# Shaping a minibinder against a cupin protein

The starting design is a helical minibinder of 90 residues, set against a cupin domain-containing protein from the Terrabacteria group.

Starting binder: MSKKEKYKKLFAELFGPATSPLGEEELEKAIKVIKEVAEKKGLEKYFEEFKKIKEEFKDDEQLQSYFYFLGIFGSDEQIEYILKKLVEIN

Target: MSAEDRVYEIFNLNNEISQYPPDPESAARHRAEILVKGETLRVIVVTALAGGTLHEHSAPGPITVQVLEGAFTLTIQGEPRQMRAGDIAVVAPRIRHEVTCEEDGAFLLTIAHLSYKPDQGNN

Here is the predicted structure of the unmutated complex.
Amino acid sequence: MSAEDRVYEIFNLNNEISQYPPDPESAARHRAEILVKGETLRVIVVTALAGGTLHEHSAPGPITVQVLEGAFTLTIQGEPRQMRAGDIAVVAPRIRHEVTCEEDGAFLLTIAHLSYKPDQGNN
Amino acid sequence: MSKKEKYKKLFAELFGPATSPLGEEELEKAIKVIKEVAEKKGLEKYFEEFKKIKEEFKDDEQLQSYFYFLGIFGSDEQIEYILKKLVEIN
């Protein structure tokens, strides 16, 4: 919220999912669309087909993985966790994770980028 | 180590060992994001070197996957760091 006046943006996630289905002929088996590319925030909708794996190993700030449709496995430090529509996971900064699609669907990924400077012992 | 191996080690420090099959369209989307960040930070010359590296290793699926991860999931800080490090290695 850093515009000179009130600036906001509203997305309908059901519409975004329907606009960006993954290409079934692509080996990736997923499609990532960046909805918000801010200096401190990135919001990405990912649509995927069963068997698709999205590797995201770390981010400088915390992230959320919110399942919108289907079923996904979130693997954190080798430990799988099943997630369905309505589930949201919060992952601490720099923690490795992987998202595997179990049933065709979509998830929302939010990345908070909280610092651009080296930390020198804050507190 | 070869230049290719040094690049892979660099990316693995950020993302860990990983390779994902990618479509050309998804990769180009990621590259466009890296370009936009480079322009914002005044790193256009570093981006030009990055493009040469991307072309040089276009057949290396692991490196192309790392470029994808950087553009889609990387912070502006990570993008800047990687762009500068690639030039230092080159």

The end of binder helix 4 lies on the target's strands. Binder Phe73 rests against target Ile44, Leu54 and Leu109, while the backbone around it hydrogen-bonds to target Arg42. A binder loop carrying Ala18 and Ser20 meets target His57 and His55, and helix 2 faces target Arg31 through Glu33. Every structure and outcome here is computed, and none comes from measurement.

## The helices and the target's strands

What does A12Q do in binder helix 1? Predicted binding is essentially unchanged, and the starting design remains the current lead. Neither alanine nor glutamine holds a steady contact with the target, and small gains elsewhere bring no clear benefit.

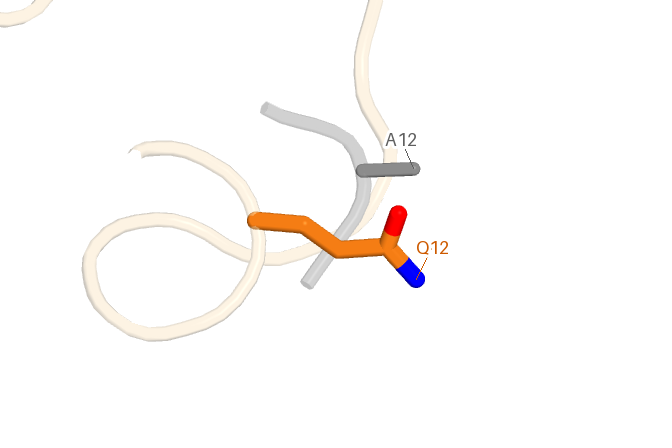
A12Q, with no target residue near enough to draw; close-ups show the old side chain in gray, the new in orange and target residues in blue. Each close-up shows one of several predicted models, with close polar atoms joined by dashes; the text follows the consensus of the predictions, so the two can differ.

How does E36Y in helix 2 fare? Predicted binding is weaker, so the swap is dropped. The glutamate has no steady target partner, and the variant cannot be placed reliably on the target, which leaves the cause unclear.

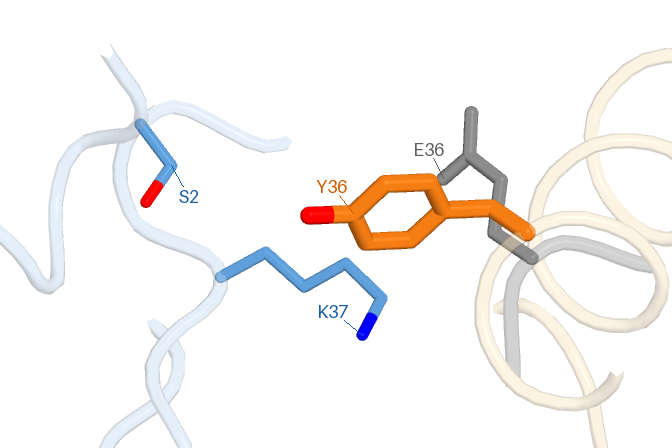
E36Y with target Ser2 and Lys37.

What follows from G71M in helix 4? Predicted binding is much stronger, and this variant becomes the current lead. Methionine keeps glycine's backbone hydrogen bond to target Arg42 and adds packing against target Ile34, plausibly covering a nonpolar patch that glycine cannot reach. Binder Phe15, Ser20 and Glu26 also gain hydrogen bonds, though binder Phe73 leaves target Ile44.

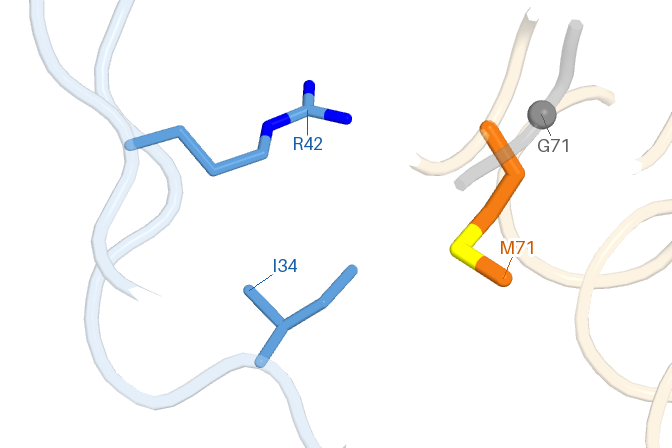
G71M with target Ile34 and Arg42.

What if loop swap P21A accompanies E26L in helix 2? Predicted binding is much weaker, and neither is kept. Proline fits against target Ala27 and His55, which alanine only grazes. Leucine trades glutamate's hydrogen bond to target Ser26 and contact with Ala28 for packing against His30. The binder loop also loses contacts at Ala18 and Ser20. Either swap could be responsible.

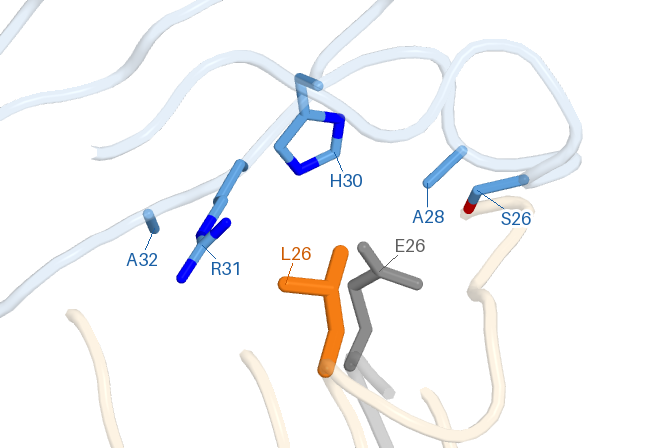
E26L with target Ser26, Ala28 and His30.

## The end of helix 4 and the neighboring loops

How does the interface respond to F73Y? Binding is predicted to be stronger, and the swap joins G71M in the current lead. Like phenylalanine, tyrosine nestles among target His57, Ala59, Ile63, Leu109 and Ile111, with a backbone hydrogen bond to His113. It adds a hydrogen bond to target His57, suggesting that its hydroxyl suits the polar edge of a largely nonpolar pocket.

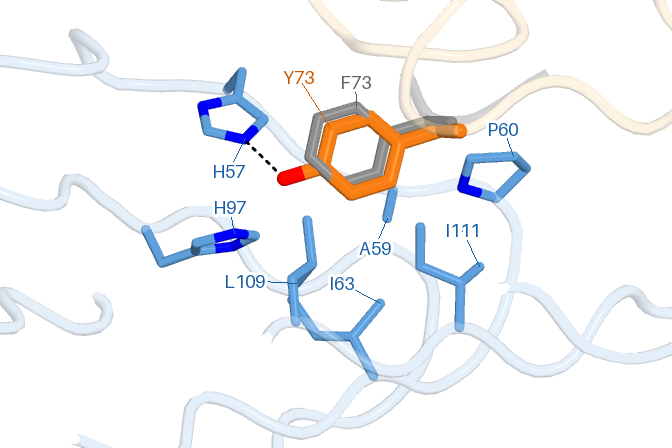
F73Y among target His57, Ala59, Ile63, Leu109 and Ile111.

And S75W, in the loop just beyond? Predicted binding weakens sharply, so serine stays. Serine touches target His113, whereas tryptophan also spreads over Glu39, Thr40, Leu41, Ile111 and Ala112. Meanwhile binder Tyr73 loses its backbone bond to target His113 and its contact with Ile63. The bulky ring may gain surface at the cost of unseating its neighbor.

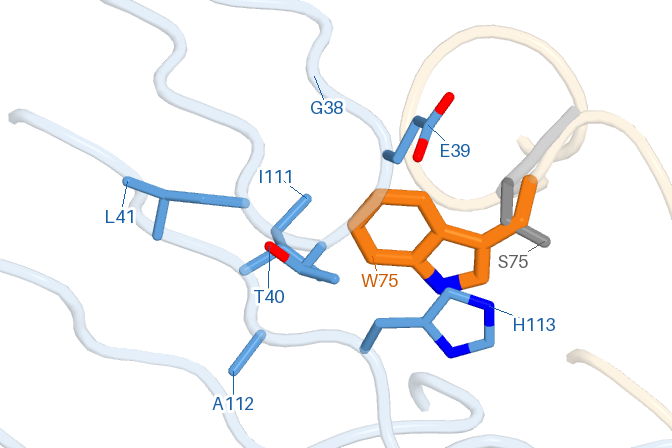
S75W with target Glu39, Thr40, Leu41 and His113.

What comes of pairing P17G in the first loop with E25T in helix 2? The pair gives much weaker predicted binding and is discarded. Glycine preserves proline's backbone bond to target Arg96, and threonine removes a negative charge near target Asp23, but binder Phe15 loses its own bond to Arg96. A more flexible loop is a possible cause, although this variant cannot separate the swaps.

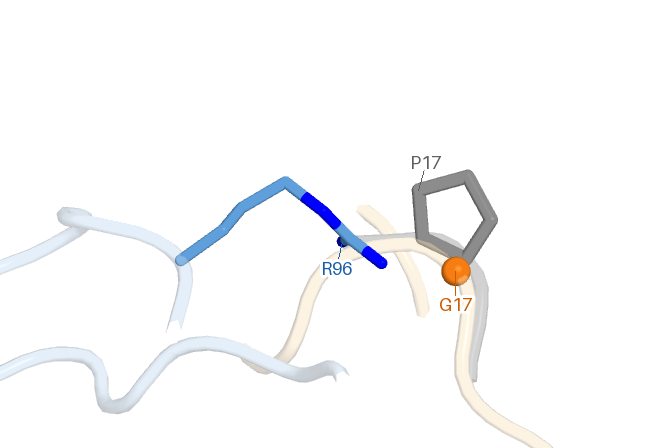
P17G beside target Arg96.

How do S20M in that loop and I72L in helix 4 act together? Predicted binding is stronger, and both enter the current lead. Methionine gives up serine's hydrogen bond to the backbone of target His55 but lies against His30 and Leu54 as well as His55. Leucine, like isoleucine, touches target Ile44 and bonds through its backbone to Arg42. Broader packing may explain the gain, but neither swap can take sole credit.

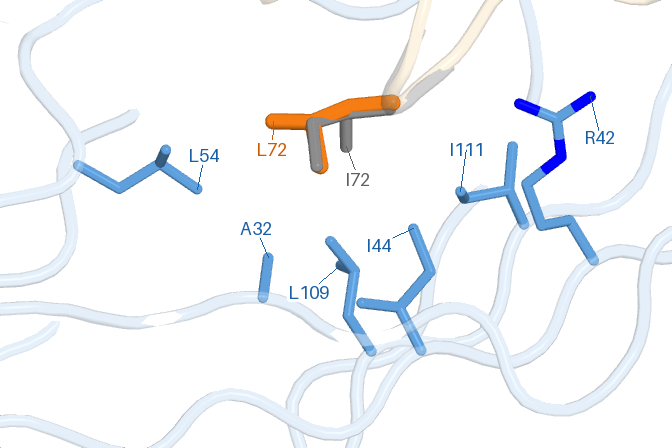
I72L with target Arg42, Ile44, Leu54 and Leu109.

## Where the first loop meets helix 2

What is the effect of the loop swap G23H? Predicted binding is weaker, and glycine is retained. Glycine skims target Ser26 through Ala28, while histidine settles against Ser26. Binder Met20 loses target His30, and binder Phe15 its bond to target Arg96, so a side chain here may distort the loop.

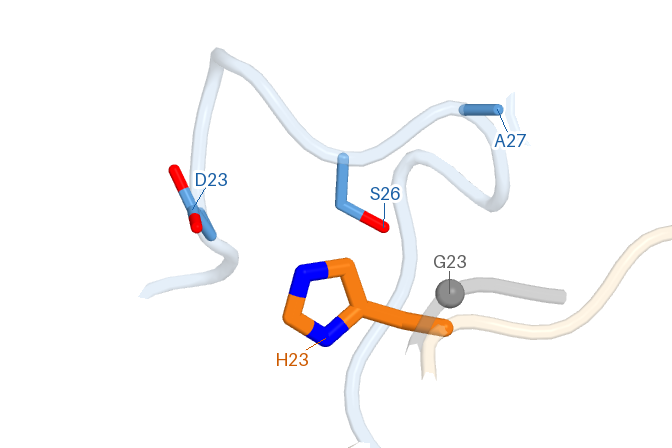
G23H near target Asp23, Ser26 and Ala27.

What about T19F with P21L, both in the same loop? Predicted binding stays about level, and the current lead stands. Phenylalanine, like threonine, only brushes target His55. Leucine loosens proline's fit against target Ala27 and His55, and binder Met20 also loses its packing there against His55. The contacts do not explain why these losses cost so little.

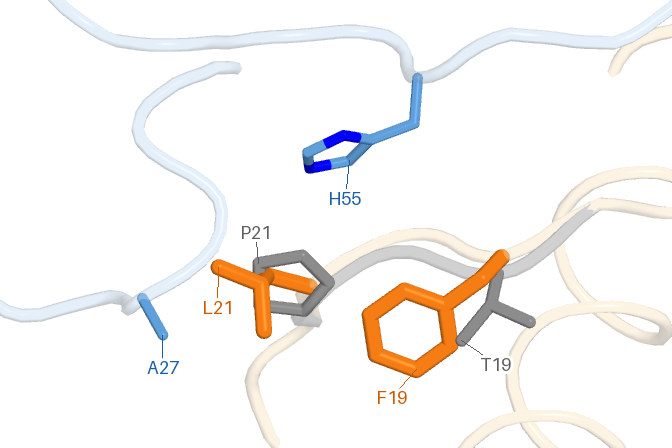
T19F and P21L with target Ala27 and His55.

Does E26Y in helix 2 change matters? It makes predicted binding weaker and is set aside. Tyrosine keeps the contact with target Ala28, reaches Arg31 and bonds to the backbone of His30, but lacks glutamate's hydrogen bond to Ser26. That bond or the negative charge may be worth more than the new contacts.

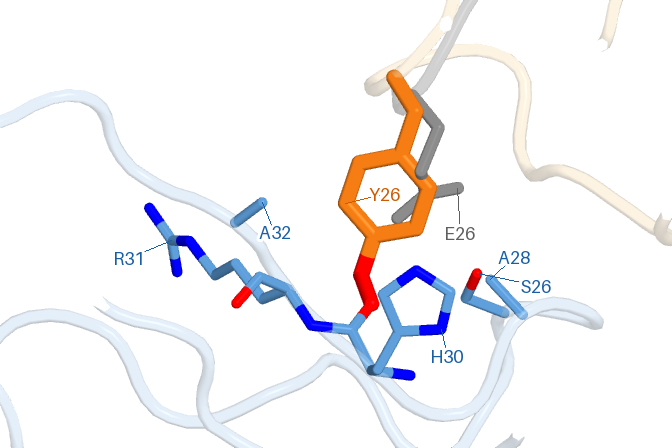
E26Y with target Ser26, Ala28, His30 and Arg31.

What happens with K29F, a turn further along? Predicted binding hardly moves, so lysine stays. Lysine forms a salt bridge with target Glu33 and bonds to the backbone of Ala32, but sits near the positive Arg31. Phenylalanine instead leans on target Ile34, which binder Met71 then no longer touches. Gains and losses may roughly cancel.

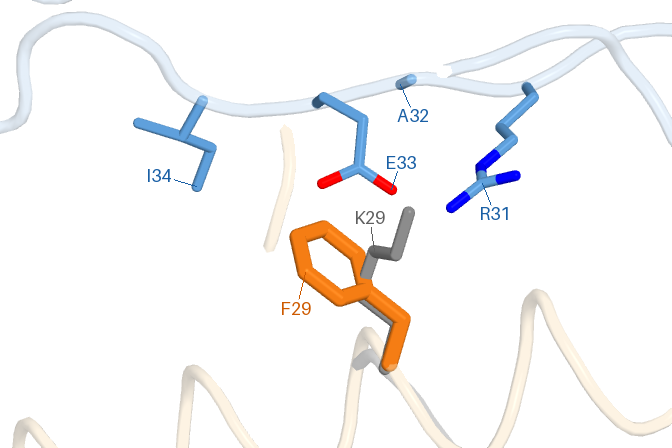
K29F beside target Arg31, Ala32, Glu33 and Ile34.

## Across the contact surface and its rim

How does Q78Y in helix 5 turn out? Predicted binding is weaker, and the swap is left behind. Glutamine scarcely reaches target Pro60, whereas tyrosine lies against Pro60 and Tyr116. However, binder Met71 loses target Ile34 and binder Phe15 its bond to target Arg96, which may outweigh the added packing.

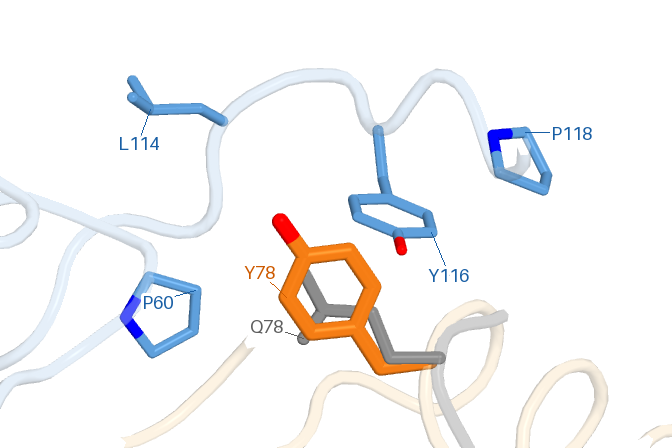
Q78Y with target Pro60, Tyr116 and Pro118.

What does reversing a charge in helix 2 with E26R do? Predicted binding is much weaker, so glutamate remains. Arginine keeps the hydrogen bond to target Ser26 and the contact with Ala28, and even adds a bond to the backbone of His30. Contacts alone do not explain the drop. Repulsion from nearby target Arg31 might, and a preference for negative charge would also fit the leucine and tyrosine variants.

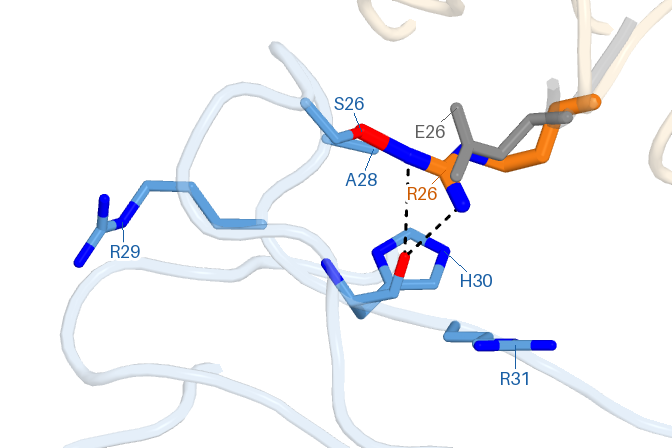
E26R with target Ser26, Ala28, Arg29, His30 and Arg31.

What results from E13T and F15M in helix 1? Together they give weaker predicted binding, and neither is adopted. Threonine exchanges glutamate's faint contact with target Asn123 for a backbone bond to Arg94. Methionine retains phenylalanine's backbone bonding to target Ser58 but loses the bond to Arg96 and the packing against Pro60. The ring may help seat this helix end, though its role is not isolated.

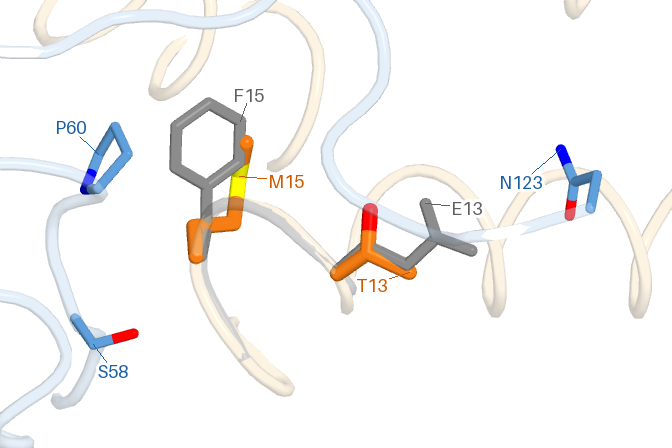
E13T and F15M with target Ser58, Pro60 and Asn123.

What if L72I restores isoleucine in helix 4 while D76T alters helix 5? Predicted binding is weaker, leaving the current lead intact. Isoleucine still touches target Ile44 but lacks leucine's backbone bond to Arg42. Threonine forfeits aspartate's salt bridge to target Lys37, which binder Glu36 takes up. Since isoleucine makes the Arg42 bond in earlier designs, it cannot simply be blamed for the loss.

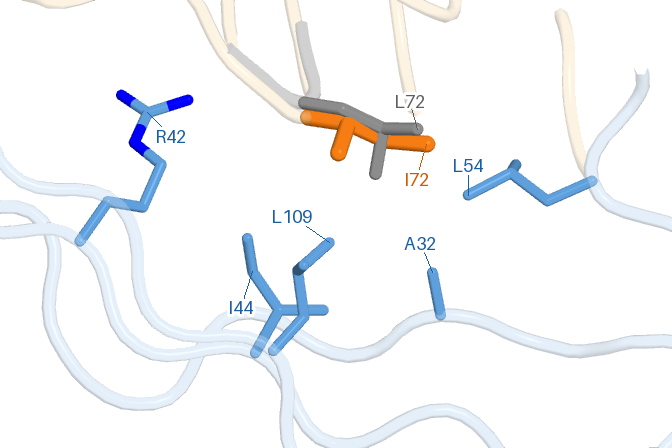
L72I with target Arg42, Ile44, Leu54 and Leu109.

How does E25P behave near the start of helix 2? Predicted binding is about the same, and the swap is not carried forward. Proline removes glutamate's like-charge encounter with target Asp23, while binder Lys29 loses its bond to target Ala32, perhaps offsetting the relief. This tolerance hints that P17G is the costlier half of the earlier pair with E25T.

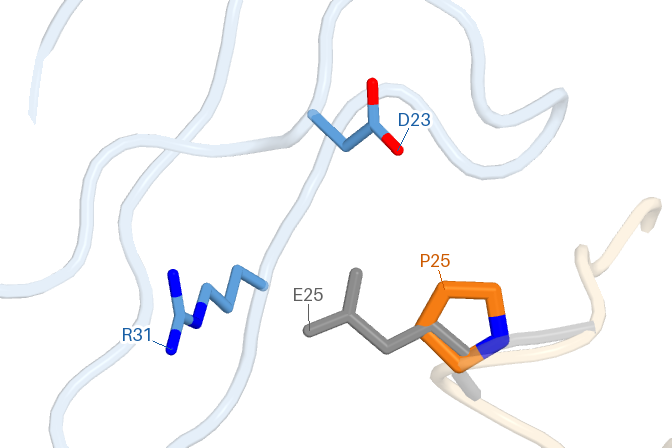
E25P near target Asp23 and Arg31.

What does L22F do in the adjoining loop? Predicted binding becomes much weaker, and leucine is kept. Leucine lightly touches target Ala27 and Ala28, and phenylalanine only Ala28. Binder Met20 loses target His55 and binder Phe15 its bond to target Arg96. The ring may shift the loop, but the same losses are tolerated with T19F and P21L, so the explanation is incomplete.

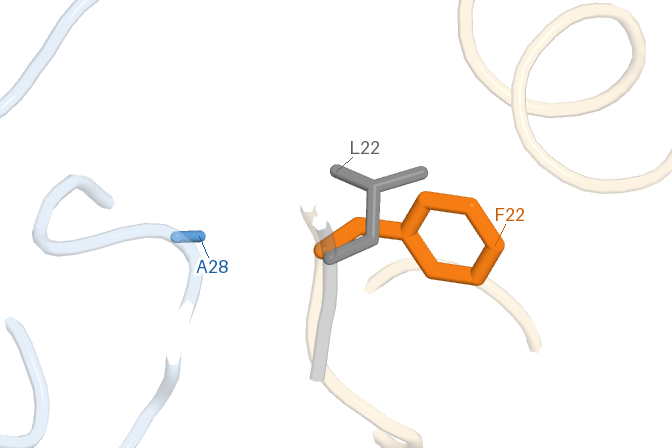
L22F beside target Ala28.

## The interface as a whole

The best design carries S20M, G71M, I72L and F73Y. Its predicted binding is much stronger than that of the starting design, and its interface is modelled with confidence.

Final binder: MSKKEKYKKLFAELFGPATMPLGEEELEKAIKVIKEVAEKKGLEKYFEEFKKIKEEFKDDEQLQSYFYFLMLYGSDEQIEYILKKLVEIN

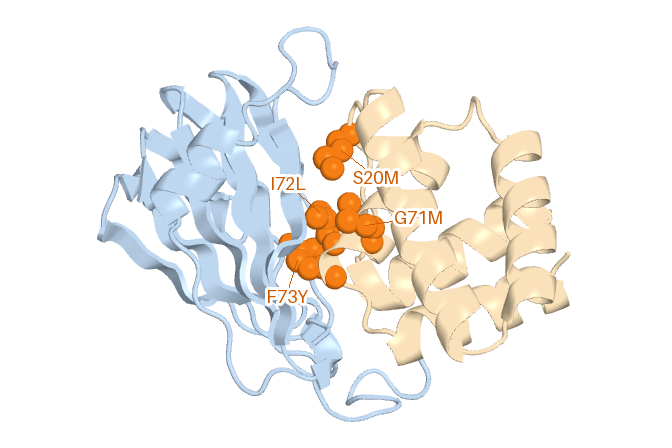
The final complex, with the target in pale blue, the binder in pale orange and side chains that differ from the start as orange spheres.

The predictions favor an interface built around the end of binder helix 4. The clearest evidence supports methionine at 71, reaching target Ile34, and tyrosine at 73, combining nonpolar packing with a hydrogen bond to target His57. Binder Met20 and Leu72 are favored as a pair, covering target His30, Leu54, His55 and Ile44. Around them, the model keeps backbone bonds to target Arg42 and a salt bridge from binder Asp76 to target Lys37.

Elsewhere on the binder, the predictions prefer acidic glutamate at 26, small residues at 23 and 75, and leucine over phenylalanine at 22. Paired swaps suggest, less firmly, keeping aromatic Phe15 and rigid Pro17. Positions 12, 25 and 29 tolerate the single swaps tried. The predictions argue against positive charge at 26 and against bulky rings at 22, 23, 36, 75 and 78, even where a ring touches more of the target.